Interviewer: The starting design is an 82-residue minibinder against a phage gp6-like head-tail connector protein from Stutzerimonas.

Target: MITVTEAKQHLRVMHALEDGLIQLYLDAATRHVEEYLGDDLPDPMPEPIQAAVLLLTADLYINRERQADRILYEGTAYTLLLAPYRSMAVL

Starting binder: MKKLTFKQLMVLFANMQLAHRIAKEEFAKKDKEYEEAGGKFYDEYFLAKVSVEIVEKAMAGIIERMKEVDAEERAAAATGLN

A model of the two together, with the target as the first chain:
Amino acid sequence: MITVTEAKQHLRVMHALEDGLIQLYLDAATRHVEEYLGDDLPDPMPEPIQAAVLLLTADLYINRERQADRILYEGTAYTLLLAPYRSMAVL
Amino acid sequence: MKKLTFKQLMVLFANMQLAHRIAKEEFAKKDKEYEEAGGKFYDEYFLAKVSVEIVEKAMAGIIERMKEVDAEERAAAATGLN
Repeated sequence: MITVTEAKQHLRVMHALEDGLIQLYLDAATRHVEEYLGDDLPDPMPEPIQAAVLLLTADLYINRERQADRILYEGTAYTLLLAPYRSMAVL
Repeated sequence: MKKLTFKQLMVLFANMQLAHRIAKEEFAKKDKEYEEAGGKFYDEYFLAKVSVEIVEKAMAGIIERMKEVDAEERAAAATGLN
């Protein structure tokens, strides 16, 4: 499980004022990755999946004031990190 | 869930290396755009920068796990345990 503290380190957030919001983004990102993979996440969460969740969390946080037509971060790095887990029978 | 073998971790690491290269290429583009536009597109630049750092941290983690599994597999091979 990724913590708000870990996310804050990457985002360079030094205060606790947004901890609740960042936790909400972490939960949303985790749910999005579960839907992308079509299954519950492995436990413990492997490093590539942790990275994918953090990438989405960063996108949500950095772009929190933007509206409507933006697409969640599902860029090539995100899809490459998750590709082995969409073919779980091999791993 | 079975433990990943060293070979399986090598495949994961190769995928992470490719993801890292793509993230670095995106950062280079956003960094240049940010500089040329006099500070416009800061959010895109910062997201790209943070994205490289996130991938690099995950790669460091998988490297440490590869070292651990390599040692375990060598020890098991020496004893014949499976």

How does it sit?

Designer: All structures and binding outcomes here are computed, not measured. The binder's first helix lies against target Pro48 and the stretch from Thr76 to Tyr85. Its second runs across target His10, Arg12 and the helix spanning Glu47 to Ile62.

Interviewer: What does p.Leu18Val + p.Lys57Ser do?

Designer: Binder Leu18 rests on target Leu80, and binder Lys57 on target His10. The pair is predicted to be harmful. No reliable pose emerges, perhaps because the shorter side chains cannot reach those partners.

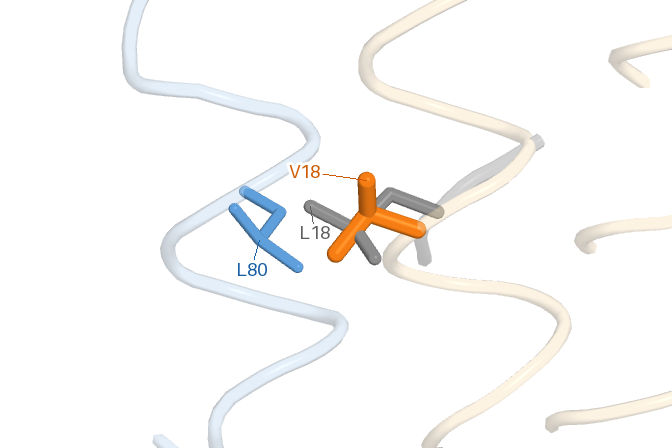
Change p.Leu18Val is laid onto the earlier pose by target Leu80, with the old side chain gray, the new orange and target residues blue. Throughout, dashed lines are the polar contacts of just the one model drawn; some don't hold up in repeat predictions, and the text doesn't count them.

Interviewer: And p.Asp43Asn?

Designer: Binder Asp43, on the second helix, touches target Ile62. This change is predicted to be helpful and is kept. Asn43 retains the contact and hydrogen-bonds to the target's Ile62 backbone and Asn63. Its amide can donate hydrogen bonds, unlike a charged aspartate, which probably explains the gain.

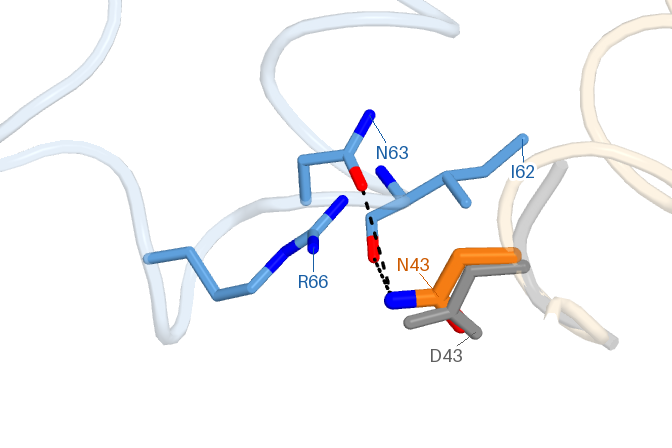
Change p.Asp43Asn appears with target Ile62, Asn63 and Arg66.

Interviewer: From there, what about p.Phe46Leu + p.Lys57Glu?

Designer: Binder Phe46 lies against target Arg12 and Ile62, and binder Lys57 against target His10. The step is predicted to be very harmful. Placement becomes uncertain; losing the ring or reversing the charge could be responsible.

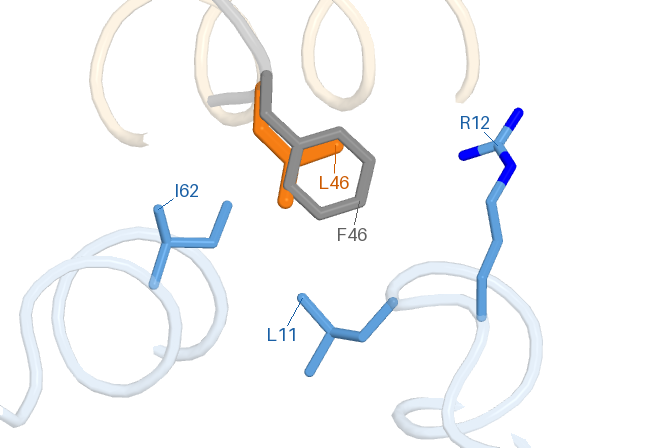
Change p.Phe46Leu is overlaid on the earlier pose near target Leu11, Arg12 and Ile62.

Interviewer: How does p.Ile54Leu + p.Ile62Val fare?

Designer: Binder Ile54 nestles among target His10, Ala51, Leu54 and Leu55, while the binder's own Ile62 meets target Glu47. These changes are predicted to be severely harmful, leaving no dependable pose. Both preserve hydrophobicity, so side-chain shape may matter.

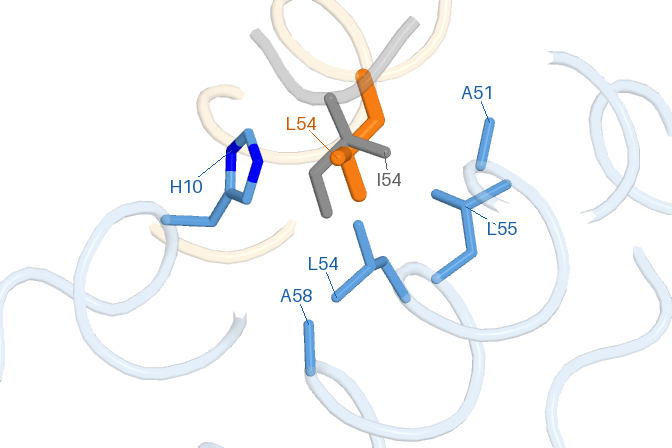
Change p.Ile54Leu sits among target His10, Ala51, Leu54 and Leu55.

Interviewer: What happens with p.Leu18Pro + p.Glu44Lys?

Designer: Binder Leu18 touches target Leu80, and binder Glu44 forms a salt bridge with target Arg66. The combination is predicted to be very harmful. The binder has no clear placement. Proline may disrupt the first helix, and lysine may repel the arginine.

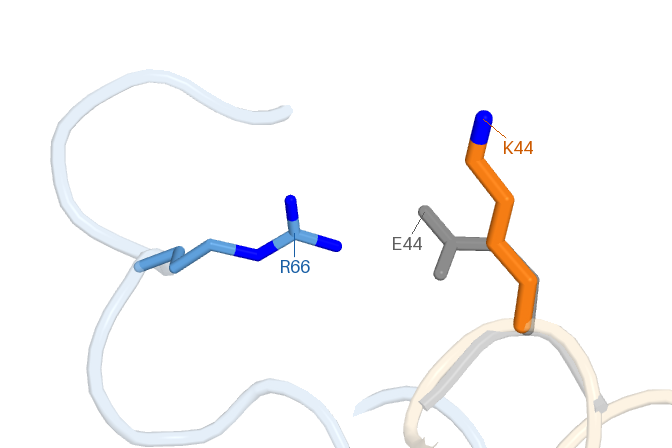
Change p.Glu44Lys is superimposed on the earlier pose beside target Arg66.

Interviewer: And p.Leu12Phe + p.Leu47Gly?

Designer: Binder Leu12 contacts target Pro84 and Tyr85; binder Leu47 covers target Ala58, Asp59 and Ile62. This step is predicted to be harmful. The phenylalanine adds target Pro48 and Met88, and binder Val11 reaches target Pro84, but the glycine only grazes target Ile62. Lost packing and glycine's flexibility may outweigh the additions.

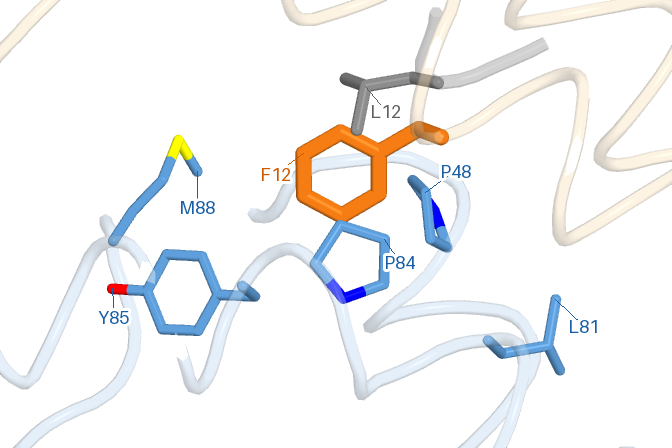
Change p.Leu12Phe is shown with target Pro48, Pro84, Tyr85 and Met88.

Interviewer: What of p.Ala19Leu + p.Ile54Arg?

Designer: Binder Ala19 faces target Ala77, Leu80 and Leu81, and binder Ile54 fills the pocket by target Leu54 and Leu55. A strongly harmful effect is predicted, with no trustworthy pose. Leucine could crowd its site, while arginine would bring charge into largely nonpolar surroundings.

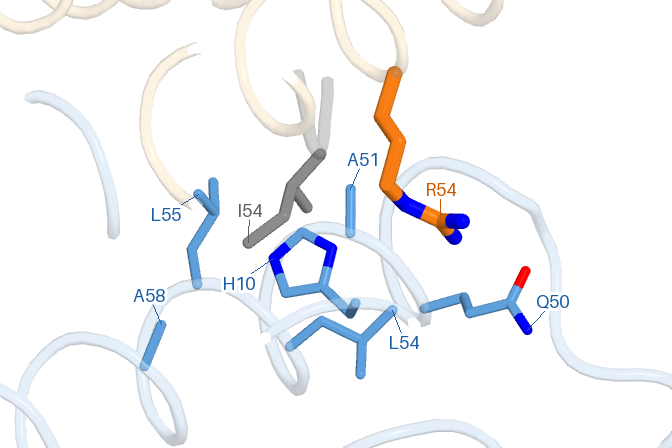
Change p.Ile54Arg appears near target His10, Gln50, Ala51, Leu54 and Leu55.

Interviewer: How about p.Asn43Phe?

Designer: Binder Asn43 hydrogen-bonds to the target's Ile62 backbone and Asn63. Replacing it is predicted to be very harmful. No convincing complex results. The ring cannot make those bonds and may be too bulky.

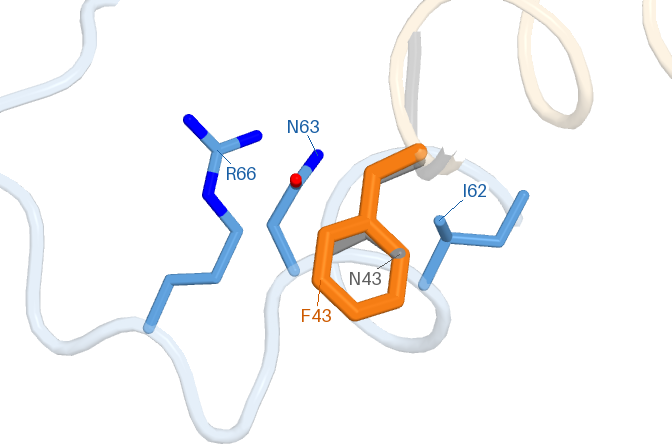
Change p.Asn43Phe is drawn beside target Ile62, Asn63 and Arg66.

Interviewer: And p.Met1Phe + p.Ile54Tyr?

Designer: Binder Met1, in a loop, touches target Pro42, and binder Ile54 occupies its pocket by target Ala51. Together the changes are predicted to be highly harmful. The pose is unresolved; tyrosine may overfill the pocket, though the loop change could contribute.

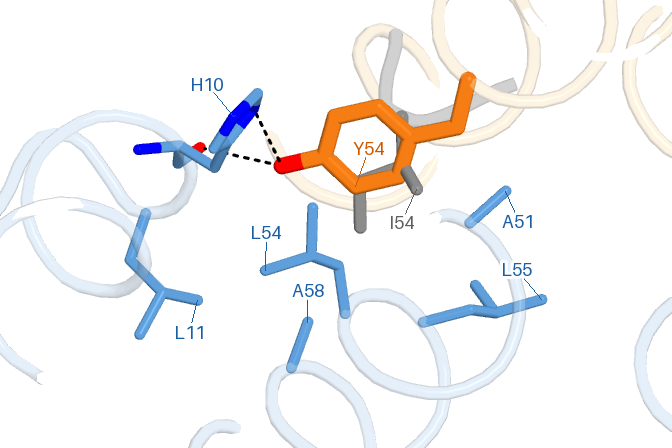
Change p.Ile54Tyr is shown among target His10, Ala51, Leu54 and Leu55.

Interviewer: What follows from p.Leu47Lys + p.Arg65Glu?

Designer: Binder Leu47 lies over target Ala58, Asp59 and Ile62, and binder Arg65 pairs with target Glu47. The step is predicted to be harmful. The lysine forms a salt bridge with target Asp59, but loses target Ala58 and approaches positively charged target Arg70. The glutamate makes no lasting contact. The new bridge apparently cannot repay these costs.

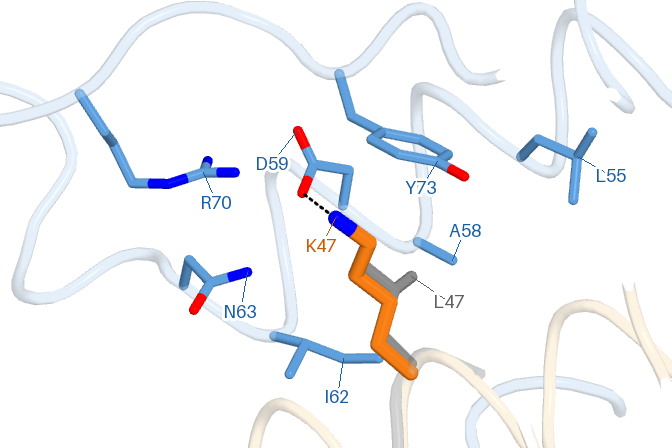
Change p.Leu47Lys appears with target Ala58, Asp59, Ile62 and Arg70.

Interviewer: What about p.Ala19Val + p.Ile54Val?

Designer: Binder Ala19 sits against target Ala77, Leu80 and Leu81, and binder Ile54 in the pocket beside target His10. These changes are predicted to be harmful. Both valines keep their partners, but binder Asn43 loses its backbone bond and binder Val50 leaves target His10. Binder Leu12 trades target Pro84 for Pro48, and binder Lys57 gains a salt bridge to target Glu6. The helices may be seated less well.

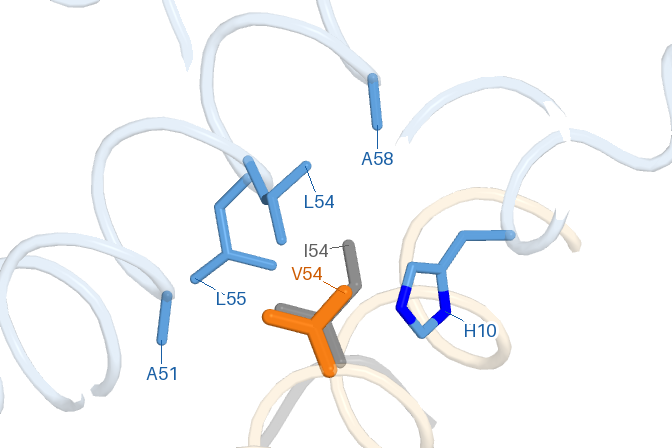
Change p.Ile54Val is drawn with target His10, Ala51, Leu54 and Leu55.

Interviewer: And p.Leu18Ile + p.Ile62Lys?

Designer: Binder Leu18 meets target Leu80, and binder Ile62 meets target Glu47. The pair is predicted to be very harmful. Without a reliable pose, contacts cannot explain why.

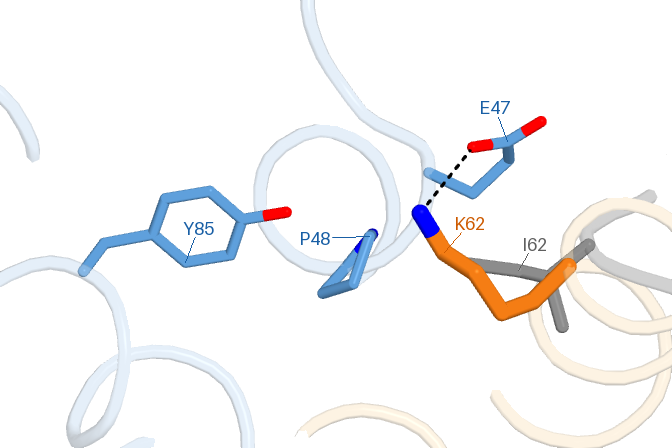
Change p.Ile62Lys appears beside target Glu47, Pro48 and Tyr85.

Interviewer: How does p.Leu12Ala + p.Ile62His fare?

Designer: Binder Leu12 rests on target Pro84 and Tyr85, and binder Ile62 on target Glu47. This step is predicted to be very helpful, giving the best design so far. Ala12 keeps target Pro84, and His62 settles against target Pro48. Binder Met1 and Leu4 now reach target Tyr85, and binder Asn15 reaches target Leu80. The smaller alanine may let the loop approach, but neither change can be credited alone.

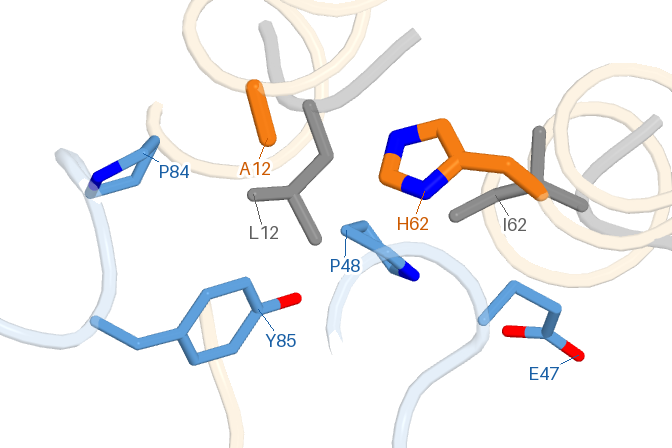
Changes p.Leu12Ala + p.Ile62His are shown with target Glu47, Pro48, Pro84 and Tyr85.

Interviewer: On that design, what does p.Ile22Val + p.Val55Ile do?

Designer: Binder Ile22 touches target Thr76, while binder Val55 has no consistent target partner. A helpful effect is predicted, and both changes carry forward. Val22 keeps target Thr76, and Ile55 just brushes target Ala77 and Leu81. Binder Asn15 shifts its packing from target Leu80 to Pro84, and binder Met1 leaves target Tyr85. The fit may be snugger, though these contacts offer no clear explanation.

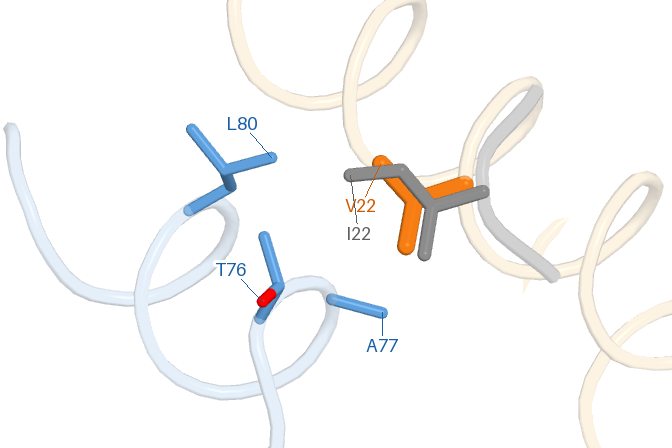
Change p.Ile22Val sits near target Thr76, Ala77 and Leu80.

Interviewer: And p.Asn43Asp + p.Phe46Leu?

Designer: Binder Asn43 bonds to the backbone of target Ile62, and binder Phe46 spans target Arg12 and Ile62. The combination is predicted to be harmful. Both replacements still touch target Ile62, but the hydrogen bond and the packing against Arg12 disappear, plausibly explaining the decline. Binder Val50 also loses target His10, while binder Met1 regains target Tyr85.

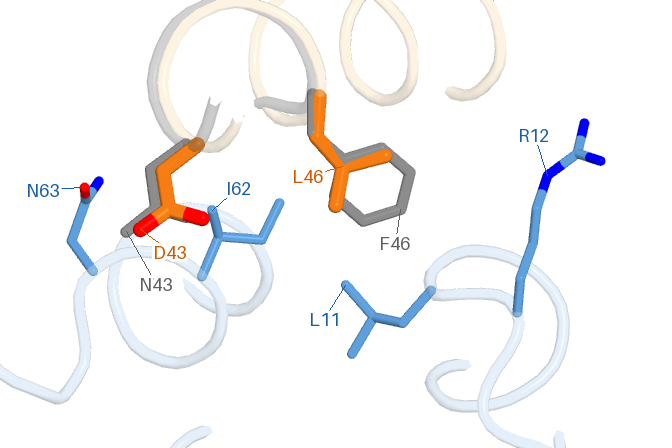
Changes p.Asn43Asp + p.Phe46Leu appear with target Arg12, Ile62 and Asn63.

Interviewer: What about p.Leu4Val + p.His62Lys?

Designer: Binder Leu4 lies against target Tyr85 and Met88, and binder His62 against target Pro48. This step is predicted to be harmful. The lysine keeps Pro48 and forms a salt bridge with target Glu47, which binder Met16 now touches too. However, Val4 has no stable contact, binder Met1 and Ala12 lose target Pro42 and Pro84 respectively, and binder Asn15 loses a hydrogen bond to target Leu80's backbone. That suggests the loop and first helix loosen.

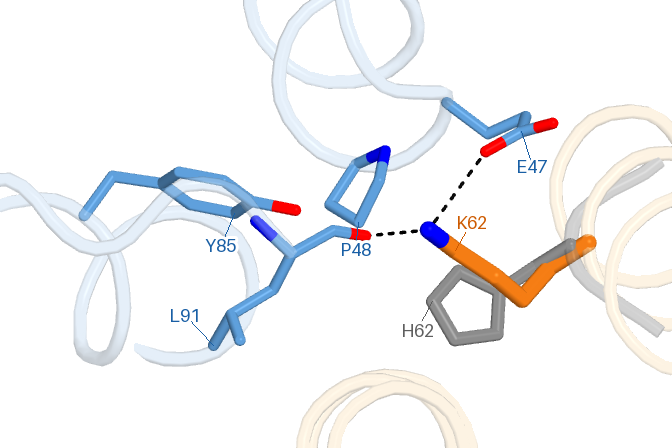
Change p.His62Lys is drawn near target Glu47, Pro48 and Tyr85.

Interviewer: Which design comes out best overall?

Designer: The one carrying p.Leu12Ala + p.Ile22Val + p.Asp43Asn + p.Val55Ile + p.Ile62His. Its predicted binding is far better than the start's, with a confidently modelled interface.

Its sequence is: MKKLTFKQLMVAFANMQLAHRVAKEEFAKKDKEYEEAGGKFYNEYFLAKVSVEIIEKAMAGHIERMKEVDAEERAAAATGLN

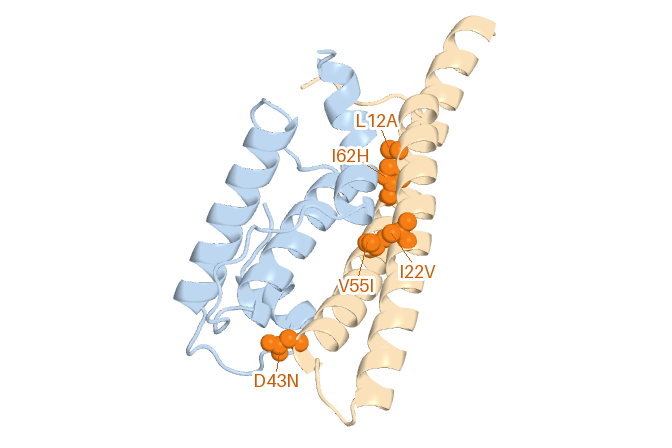
The whole complex shows the target in pale blue and the binder in pale orange, with side chains that differ from the start as orange spheres.

Interviewer: So what does this target want from a binder?

Designer: On the binder's second helix, the predictions favor asparagine at 43 for bonding to target Ile62's backbone, over aspartate or phenylalanine. The remaining preferences rest on paired changes and are less certain: an aromatic ring at 46 against target Arg12, leucine at 47 over target Ala58, and isoleucine at 54 in the pocket by target Leu54 and Leu55. Histidine at binder 62 is favored together with a small residue at 12, as is valine at 22 with isoleucine at 55. Binder Leu4 covers target Tyr85 and Met88, while binder Leu18 and a small Ala19 cover target Leu80.

The predictions disfavor reshaping binder 54, putting proline or glycine into the contacting helices, reversing interface charges, and giving up nonpolar packing for a new salt bridge.